The starting design is a 69-residue, four-helix minibinder set against a DNA-binding PadR family transcriptional regulator from Micrococcaceae. All structures and binding outcomes here are computed predictions, not laboratory measurements.

Target sequence: MAPYSTRLLVLGVVRIFEPAHGYLLLQELNSWKVDQWANVKPGSVYSALRTLTKDGLLEIVPQEEDDDGSAARASYRTTDFGVQEFEKLLKYALTDILSSTVATTMAGLAFMPFLERAEVVELLEQRKISLLAALAVEAKMVSGFNGDNPHVPPHVVELHLLTSERLAASLRWTEGLLTRLHSGSYSFRHETTDWAPPPNDPIWGSRFQGLDSPGPEA

Starting design: MSRKERIRRKAREWFERAYEEVAPQGVDREAVVEAGMRLYDRFVEAVDNGDSSFAAMLPGFAYFLRRLR

The binder's first two helices lie along the target helix that carries Ile129 to Met141. Binder Trp14 and Phe15 rest against target Val137, and binder Glu21 forms a salt bridge with target Lys140. Binder Leu39, Arg42, Phe54 and Leu58 gather around Leu98 in a target loop. At the start of helix 4, binder Pro59 sits among target Glu138, His160 and Thr163, and the backbone of binder Gly60 hydrogen-bonds to that same glutamate.

## Step 1: M57Q

The takeaway for M57Q is that predicted binding improves on the starting design. Binder Met57, in helix 3, offers only a backbone hydrogen bond to target Arg166. Glutamine keeps that bond, lies against target Leu98 and hydrogen-bonds to its backbone. An amide probably suits this spot because loops often leave backbone groups free to pair. M57Q is carried forward.

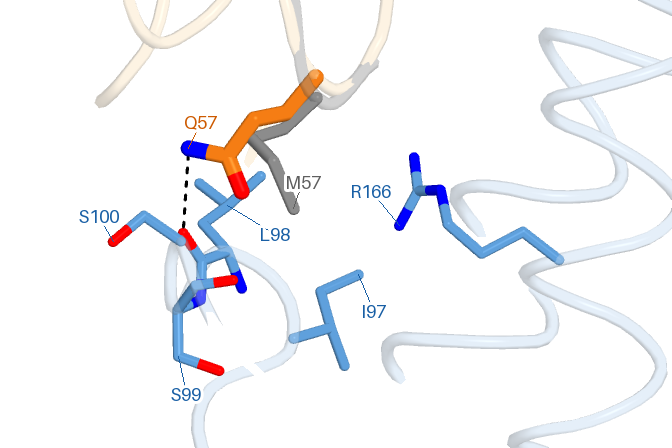
M57Q near target Leu98 and Arg166, with the old side chain in gray, the new one in orange and target residues in blue. These views use one predicted model apiece and draw its polar contacts as dashes; the text follows the consensus of the predictions, so the two can differ.

## Step 2: R17E/Y63Q

Introducing R17E/Y63Q is predicted to leave binding about the same. In binder helix 1, Arg17 has no stable contact with the target, whereas Glu17 forms a salt bridge with target Lys140. In helix 4, Tyr63 only grazes target Met141 and Asn149, while Gln63 settles against the first and hydrogen-bonds to the second. Contacts lost elsewhere, including binder Leu39 with target Ala134, may offset these gains. The pair is not kept.

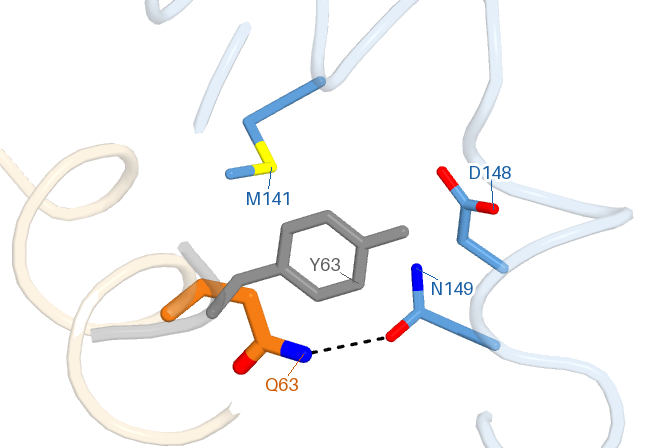
Y63Q beside target Met141, Asp148 and Asn149.

## Step 3: V22Y/P59H

The prediction classes V22Y/P59H as strongly affinity-reducing. Binder Val22, in helix 1, normally touches target Ala136, and binder Pro59 fits among target Glu138, Leu159, His160 and Thr163. The variant cannot be placed reliably on the target, so its contacts are unknown. Histidine may fit poorly where a compact, rigid proline sat, but the tyrosine could also contribute. Both are dropped.

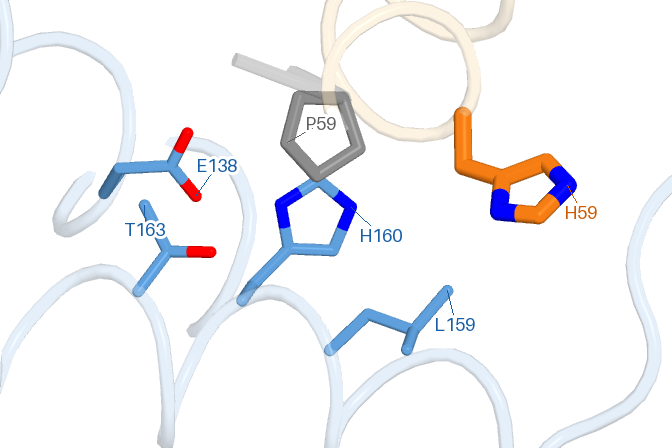
P59H with target Glu138, Leu159, His160 and Thr163.

## Step 4: F15A/V32A

The computed verdict on F15A/V32A is detrimental. Binder Phe15 in helix 1 covers target Val137, and binder Val32 in helix 2 meets target Leu132 and Ala133. Ala15 makes no lasting contact, and Ala32 only brushes target Ile129. A methyl group seems too short to cover this nonpolar face, though the two effects cannot be separated. The best design so far still carries M57Q alone.

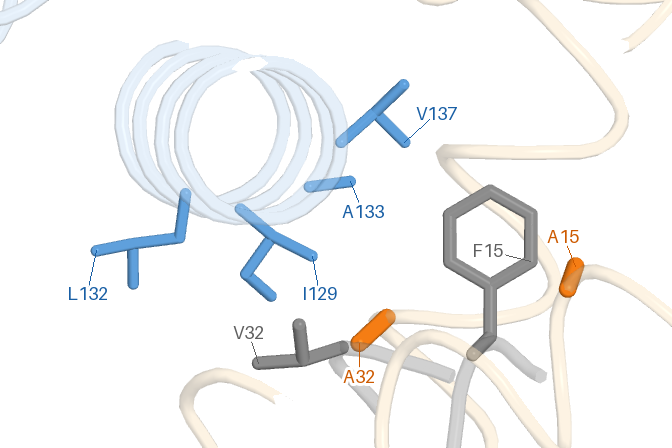
F15A and V32A opposite target Ile129, Leu132, Ala133 and Val137.

## Step 5: Y63Q/F64L

With Y63Q/F64L in place, the binder is predicted to outbind the best design so far. In helix 4, Gln63 again replaces the tyrosine's glancing contacts with packing against target Met141 and a hydrogen bond to target Asn149. Binder Leu64 also reaches that methionine, which Phe64 does not steadily touch.

Better cover of the nonpolar methionine is a plausible cause. Y63Q has a different partner in step 2, so the comparison isolates neither substitution. Both are carried forward.

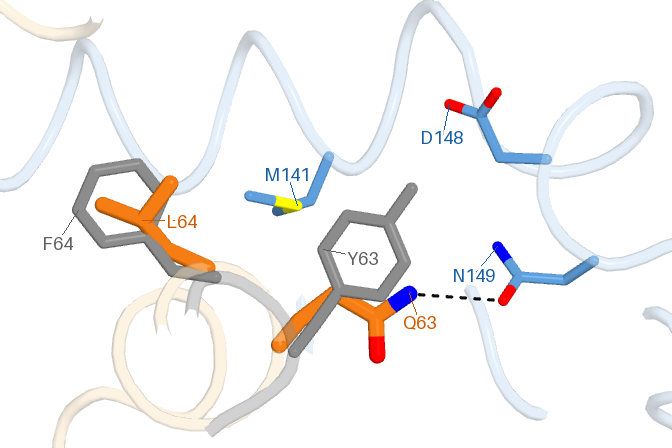
Y63Q and F64L near target Met141, Asp148 and Asn149.

## Step 6: L39V/F61L

L39V/F61L is modelled as a worse binder. In binder helix 2, Leu39 spans target Ile97, Leu98 and Ala134, while the shorter valine reaches target Ile97 and Ser130. In helix 4, Phe61 lies against target Val137, but Leu61 only skims it and the adjacent Glu138. The smaller side chains probably leave the hydrophobic packing looser, and neither is kept.

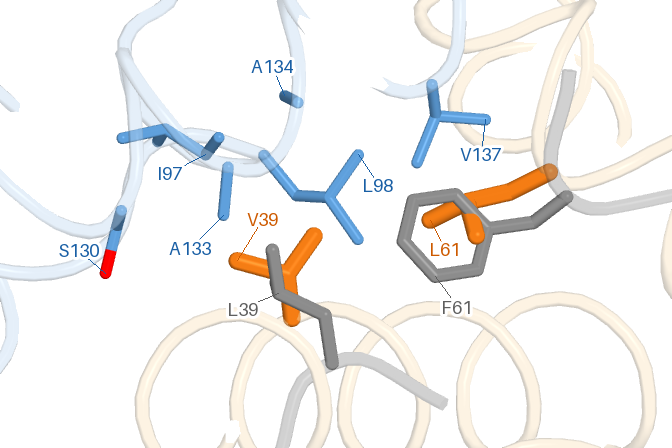
L39V and F61L with target Ile97, Leu98, Ser130, Ala134 and Val137.

## Step 7: G60S

For G60S, predicted binding deteriorates sharply. Binder Gly60 bonds to target Glu138 through its backbone. Serine hydrogen-bonds to target Glu138 and His160 and touches Met141, yet its neighbours lose out: binder Pro59 comes off target Glu138, and binder Gln57 loses its bond to the target Leu98 backbone. This single substitution suggests that even a small side chain disturbs the close seating of helix 4. Glycine stays.

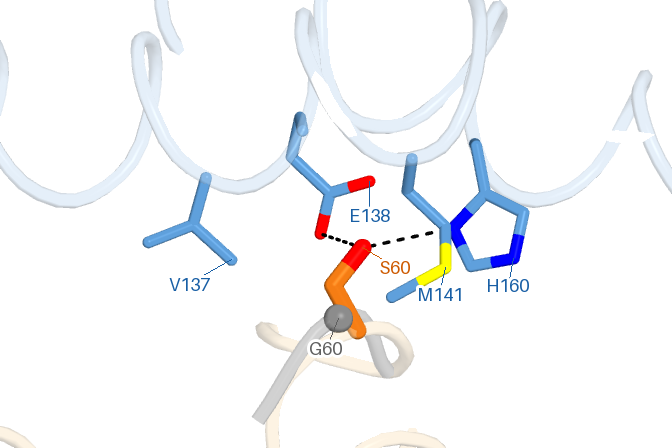
G60S among target Val137, Glu138, Met141 and His160.

## Step 8: A35L/F54Y

Introducing A35L/F54Y is expected to lower binding greatly. In binder helix 2, Leu35 keeps the alanine's contact with target Ile129 and adds target Gln126. In helix 3, Tyr54 stays on target Leu98 and adds target Ser99. Meanwhile binder Ala31, Leu39 and Pro59 lose touch with target Ile129, Ala134 and Leu159, respectively. The extra bulk at one or both sites may prop the surfaces apart. The pair is dropped.

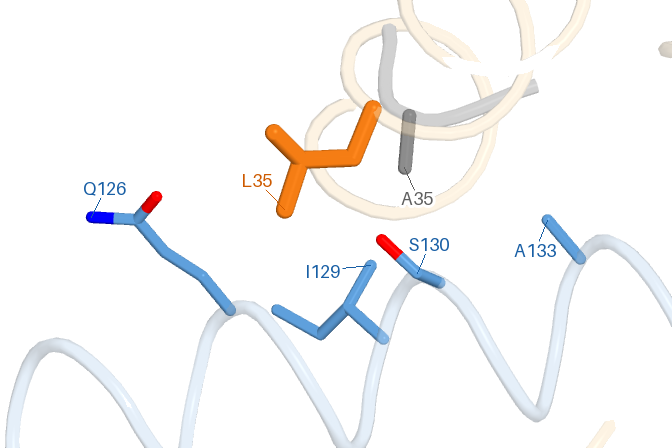
A35L beside target Gln126, Ile129, Ser130 and Ala133.

## Step 9: L58Y/G60Y

L58Y/G60Y is classed as severely reducing predicted affinity. Binder Leu58, in the loop before helix 4, normally nestles among target Leu98, Ala134 and Leu167, close to the bond between binder Gly60 and target Glu138. No trustworthy bound arrangement emerges with the tyrosines. Crowding by the large rings is a reasonable guess, but there are no new contacts to support it. Neither is kept.

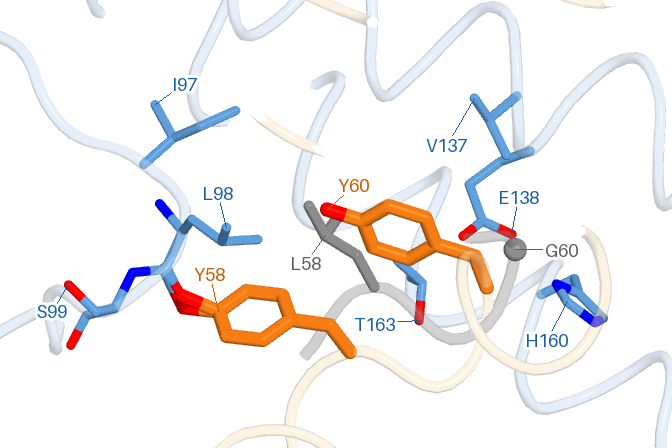
L58Y and G60Y with target Leu98, Val137, Glu138 and His160.

## Step 10: R42K/R67M

For R42K/R67M, the predicted verdict is inconsequential. In binder helix 2, Lys42 preserves the arginine's salt bridge to target Asp96 and contact with target Leu98, but not its hydrogen bond to target Tyr92. In helix 4, Met67 still touches target Met141 while giving up the salt bridge to target Asp148. Those two lost polar links therefore look dispensable. The best design so far is unchanged.

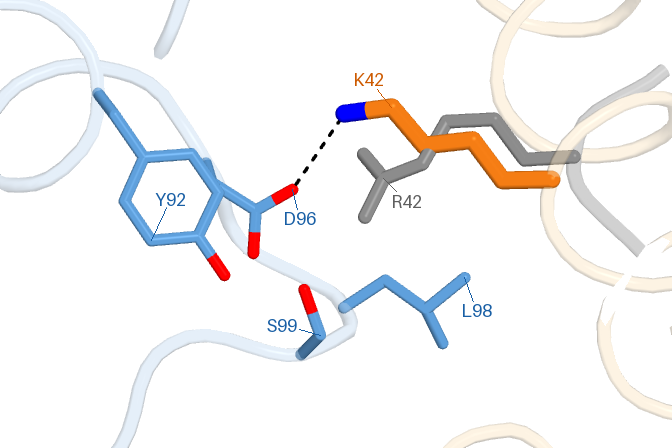
R42K near target Tyr92, Asp96 and Leu98.

## Step 11: P59A/F61I

With P59A/F61I in place, the modelled binder falls far short of the best design so far. Binder Pro59 fits against target Glu138, Leu159, His160 and Thr163. Alanine retains only the Leu159 packing, along with a backbone hydrogen bond to Glu138. Binder Ile61 meets target Val137 as the phenylalanine does. Losing the proline ring, which both fills space and suits the start of a helix, is the likelier cause, though it is not isolated. Both are dropped.

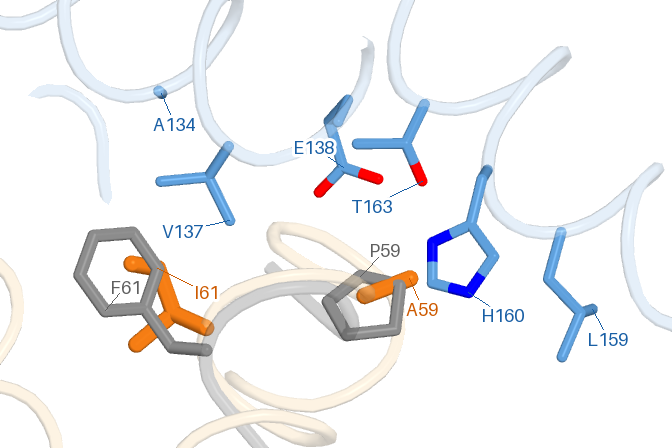
P59A and F61I with target Val137, Glu138, Leu159, His160 and Thr163.

## Step 12: E21L

E21L is predicted to be a neutral change. Binder Glu21, in helix 1, pairs with the charge of target Lys140, and leucine instead leans against that lysine. Lysine's long hydrocarbon stem can take a nonpolar partner, which may make the exchange an even one. Glu21 stays.

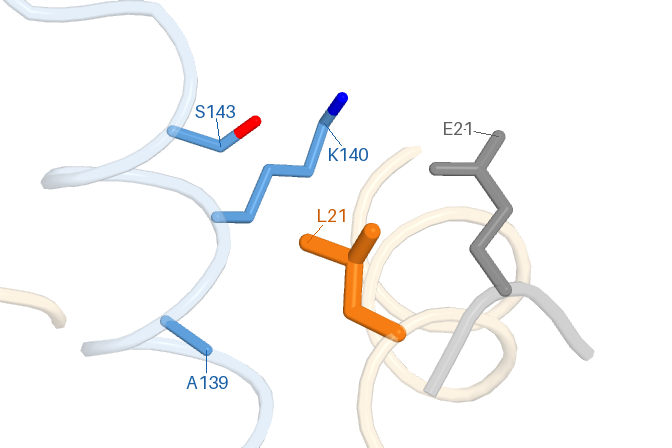
E21L beside target Ala139, Lys140 and Ser143.

## Step 13: G60T/R67Y

The takeaway for G60T/R67Y is a large drop in predicted binding. In place of the glycine's lone backbone bond, binder Thr60 touches target Val137 and Met141 and hydrogen-bonds to target Glu138 and His160. Binder Gln57, however, loses its bonds to target Leu98 and Arg166, and binder Tyr67 keeps neither of the arginine's contacts with target Met141 and Asp148. The resemblance to G60S points to crowding at position 60, although the tyrosine may add to the cost. Neither is kept.

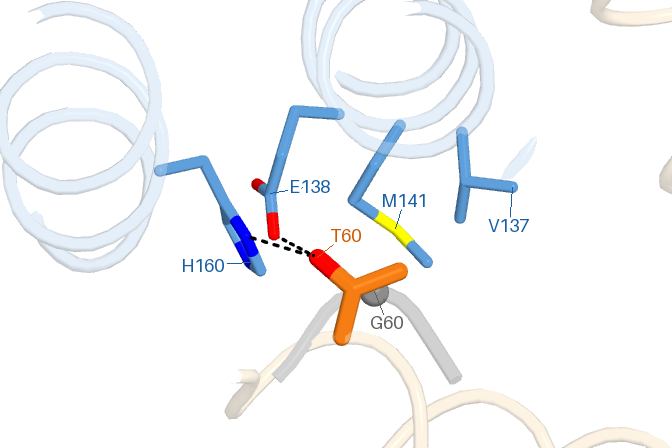
G60T among target Val137, Glu138, Met141 and His160.

## Step 14: V22W

Introducing V22W is expected to leave binding much as it is. In binder helix 1, tryptophan keeps the valine's contact with target Ala136 and extends to target Leu132. The site apparently has room for a large ring but gains little from it. This also hints that P59H is the greater problem in step 3. Val22 stays.

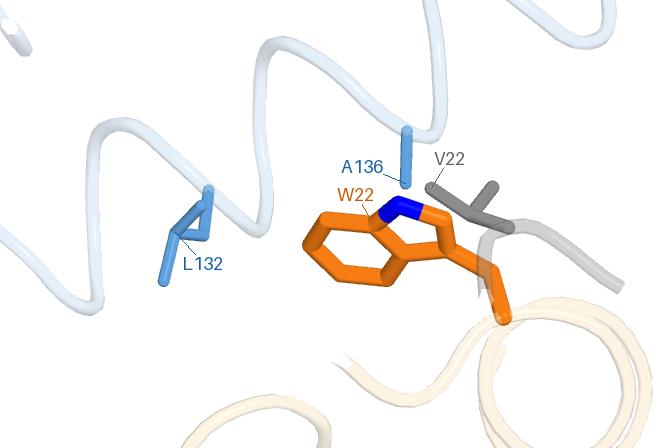
V22W next to target Leu132 and Ala136.

## Step 15: F15I/F54V

The prediction classes F15I/F54V as affinity-enhancing. Binder Ile15 touches target Val137 more lightly than Phe15 does, and binder Val54 keeps the phenylalanine's contact with target Leu98. Along helix 1, binder Ala18 gains packing with target Ala136, and binder Glu21 with target Lys140.

Smaller hydrophobic side chains may let the binder settle differently. The contacts do not fully explain the gain, since hydrogen bonds to target Tyr92 and Leu98 disappear and binder Arg17 comes near the like-charged target Lys140. Both substitutions are carried forward.

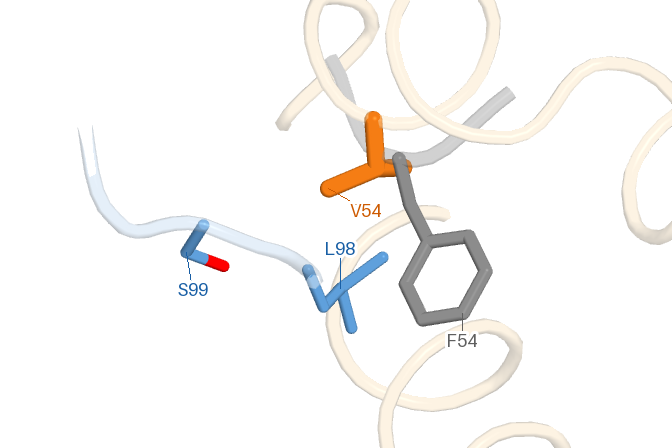
F54V beside target Leu98 and Ser99.

## Step 16: R42H/F43R

R42H/F43R is computed to be a worse binder. In binder helix 2, His42 stays against target Leu98 but loses the arginine's salt bridge to target Asp96. Binder Phe43 grazes that leucine, while Arg43 finds no stable partner. Since lysine keeps the bridge and is tolerated in step 10, the shorter, mostly uncharged histidine is a plausible cause, though F43R may share the cost. The pair is dropped.

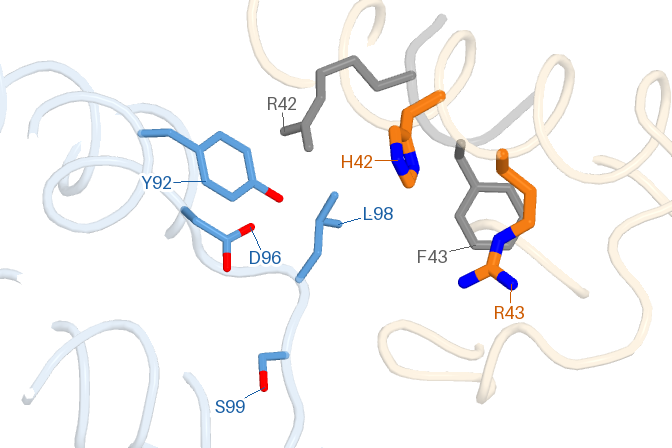
R42H and F43R near target Tyr92, Asp96, Leu98 and Ser99.

## Step 17: A18L/G60M

With A18L/G60M in place, the binder is predicted to trail the best design so far by a wide margin. In binder helix 1, Ala18 touches target Ala136 and Lys140, whereas leucine touches target Val137 and Lys140. Binder Met60 presses against target Ala134, Val137, Glu138 and Met141 but lacks the glycine's backbone hydrogen bond. New contacts from binder Tyr19 suggest a shifted fit, which either larger side chain could cause. Neither is kept.

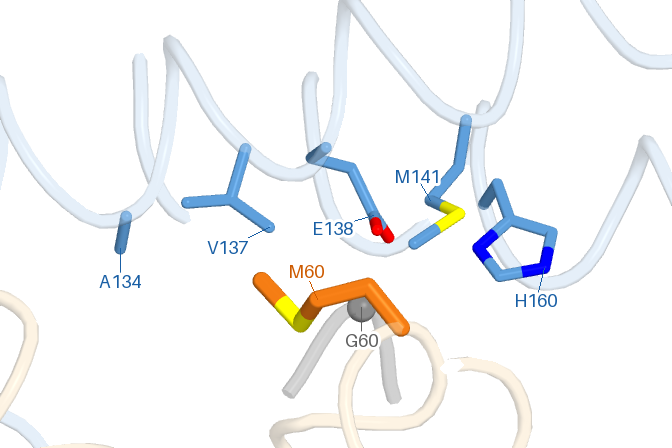
G60M among target Ala134, Val137, Glu138, Met141 and His160.

## The final design

The best design overall is that of step 15, carrying F15I/F54V/M57Q/Y63Q/F64L. It is predicted to bind far better than the starting design, and its interface is modelled with confidence.

Final sequence: MSRKERIRRKAREWIERAYEEVAPQGVDREAVVEAGMRLYDRFVEAVDNGDSSVAAQLPGFAQLLRRLR

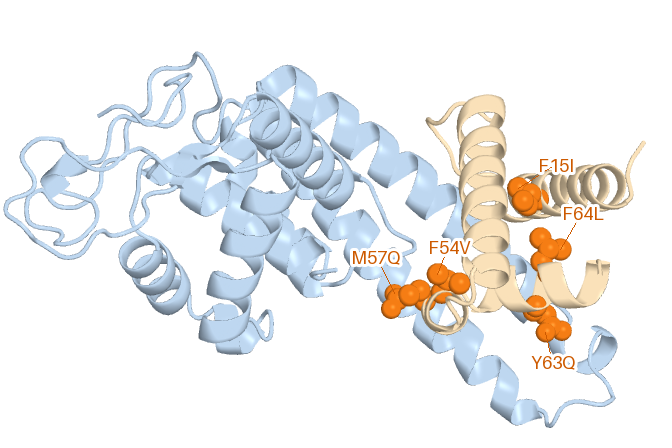
The whole final complex, with the target in pale blue, the binder in pale orange and side chains that differ from the start as orange spheres.

## What this target wants from a binder

Above all, the predictions favor proline at binder position 59 and glycine at 60, seating helix 4 against target Glu138, His160 and Thr163. Every variant that replaces either fares far worse, even when it adds contacts, though only G60S is tested alone.

Around that anchor they favor glutamine at binder 57 and 63, hydrogen-bonding to target Arg166 and Asn149. Binder Leu64 accompanies Gln63 but has no steady target contact in the final model. A long, positive side chain at binder 42 suits target Asp96.

The rest is mostly hydrophobic fit. Binder Val54 and Leu58 cover target Leu98, binder Leu39 meets target Ile97, binder Val32 and Ala35 meet target Ile129, and binder Trp14 and Phe61 cover target Val137. Isoleucine at binder 15 with valine at 54 is preferred over two phenylalanines, while binder positions 21, 22 and 67 each tolerate at least one quite different side chain.

The predictions argue against any side chain at binder 60, the paired trimming of F15A/V32A or L39V/F61L, the added bulk of A35L/F54Y, and the charge rearrangement of R42H/F43R.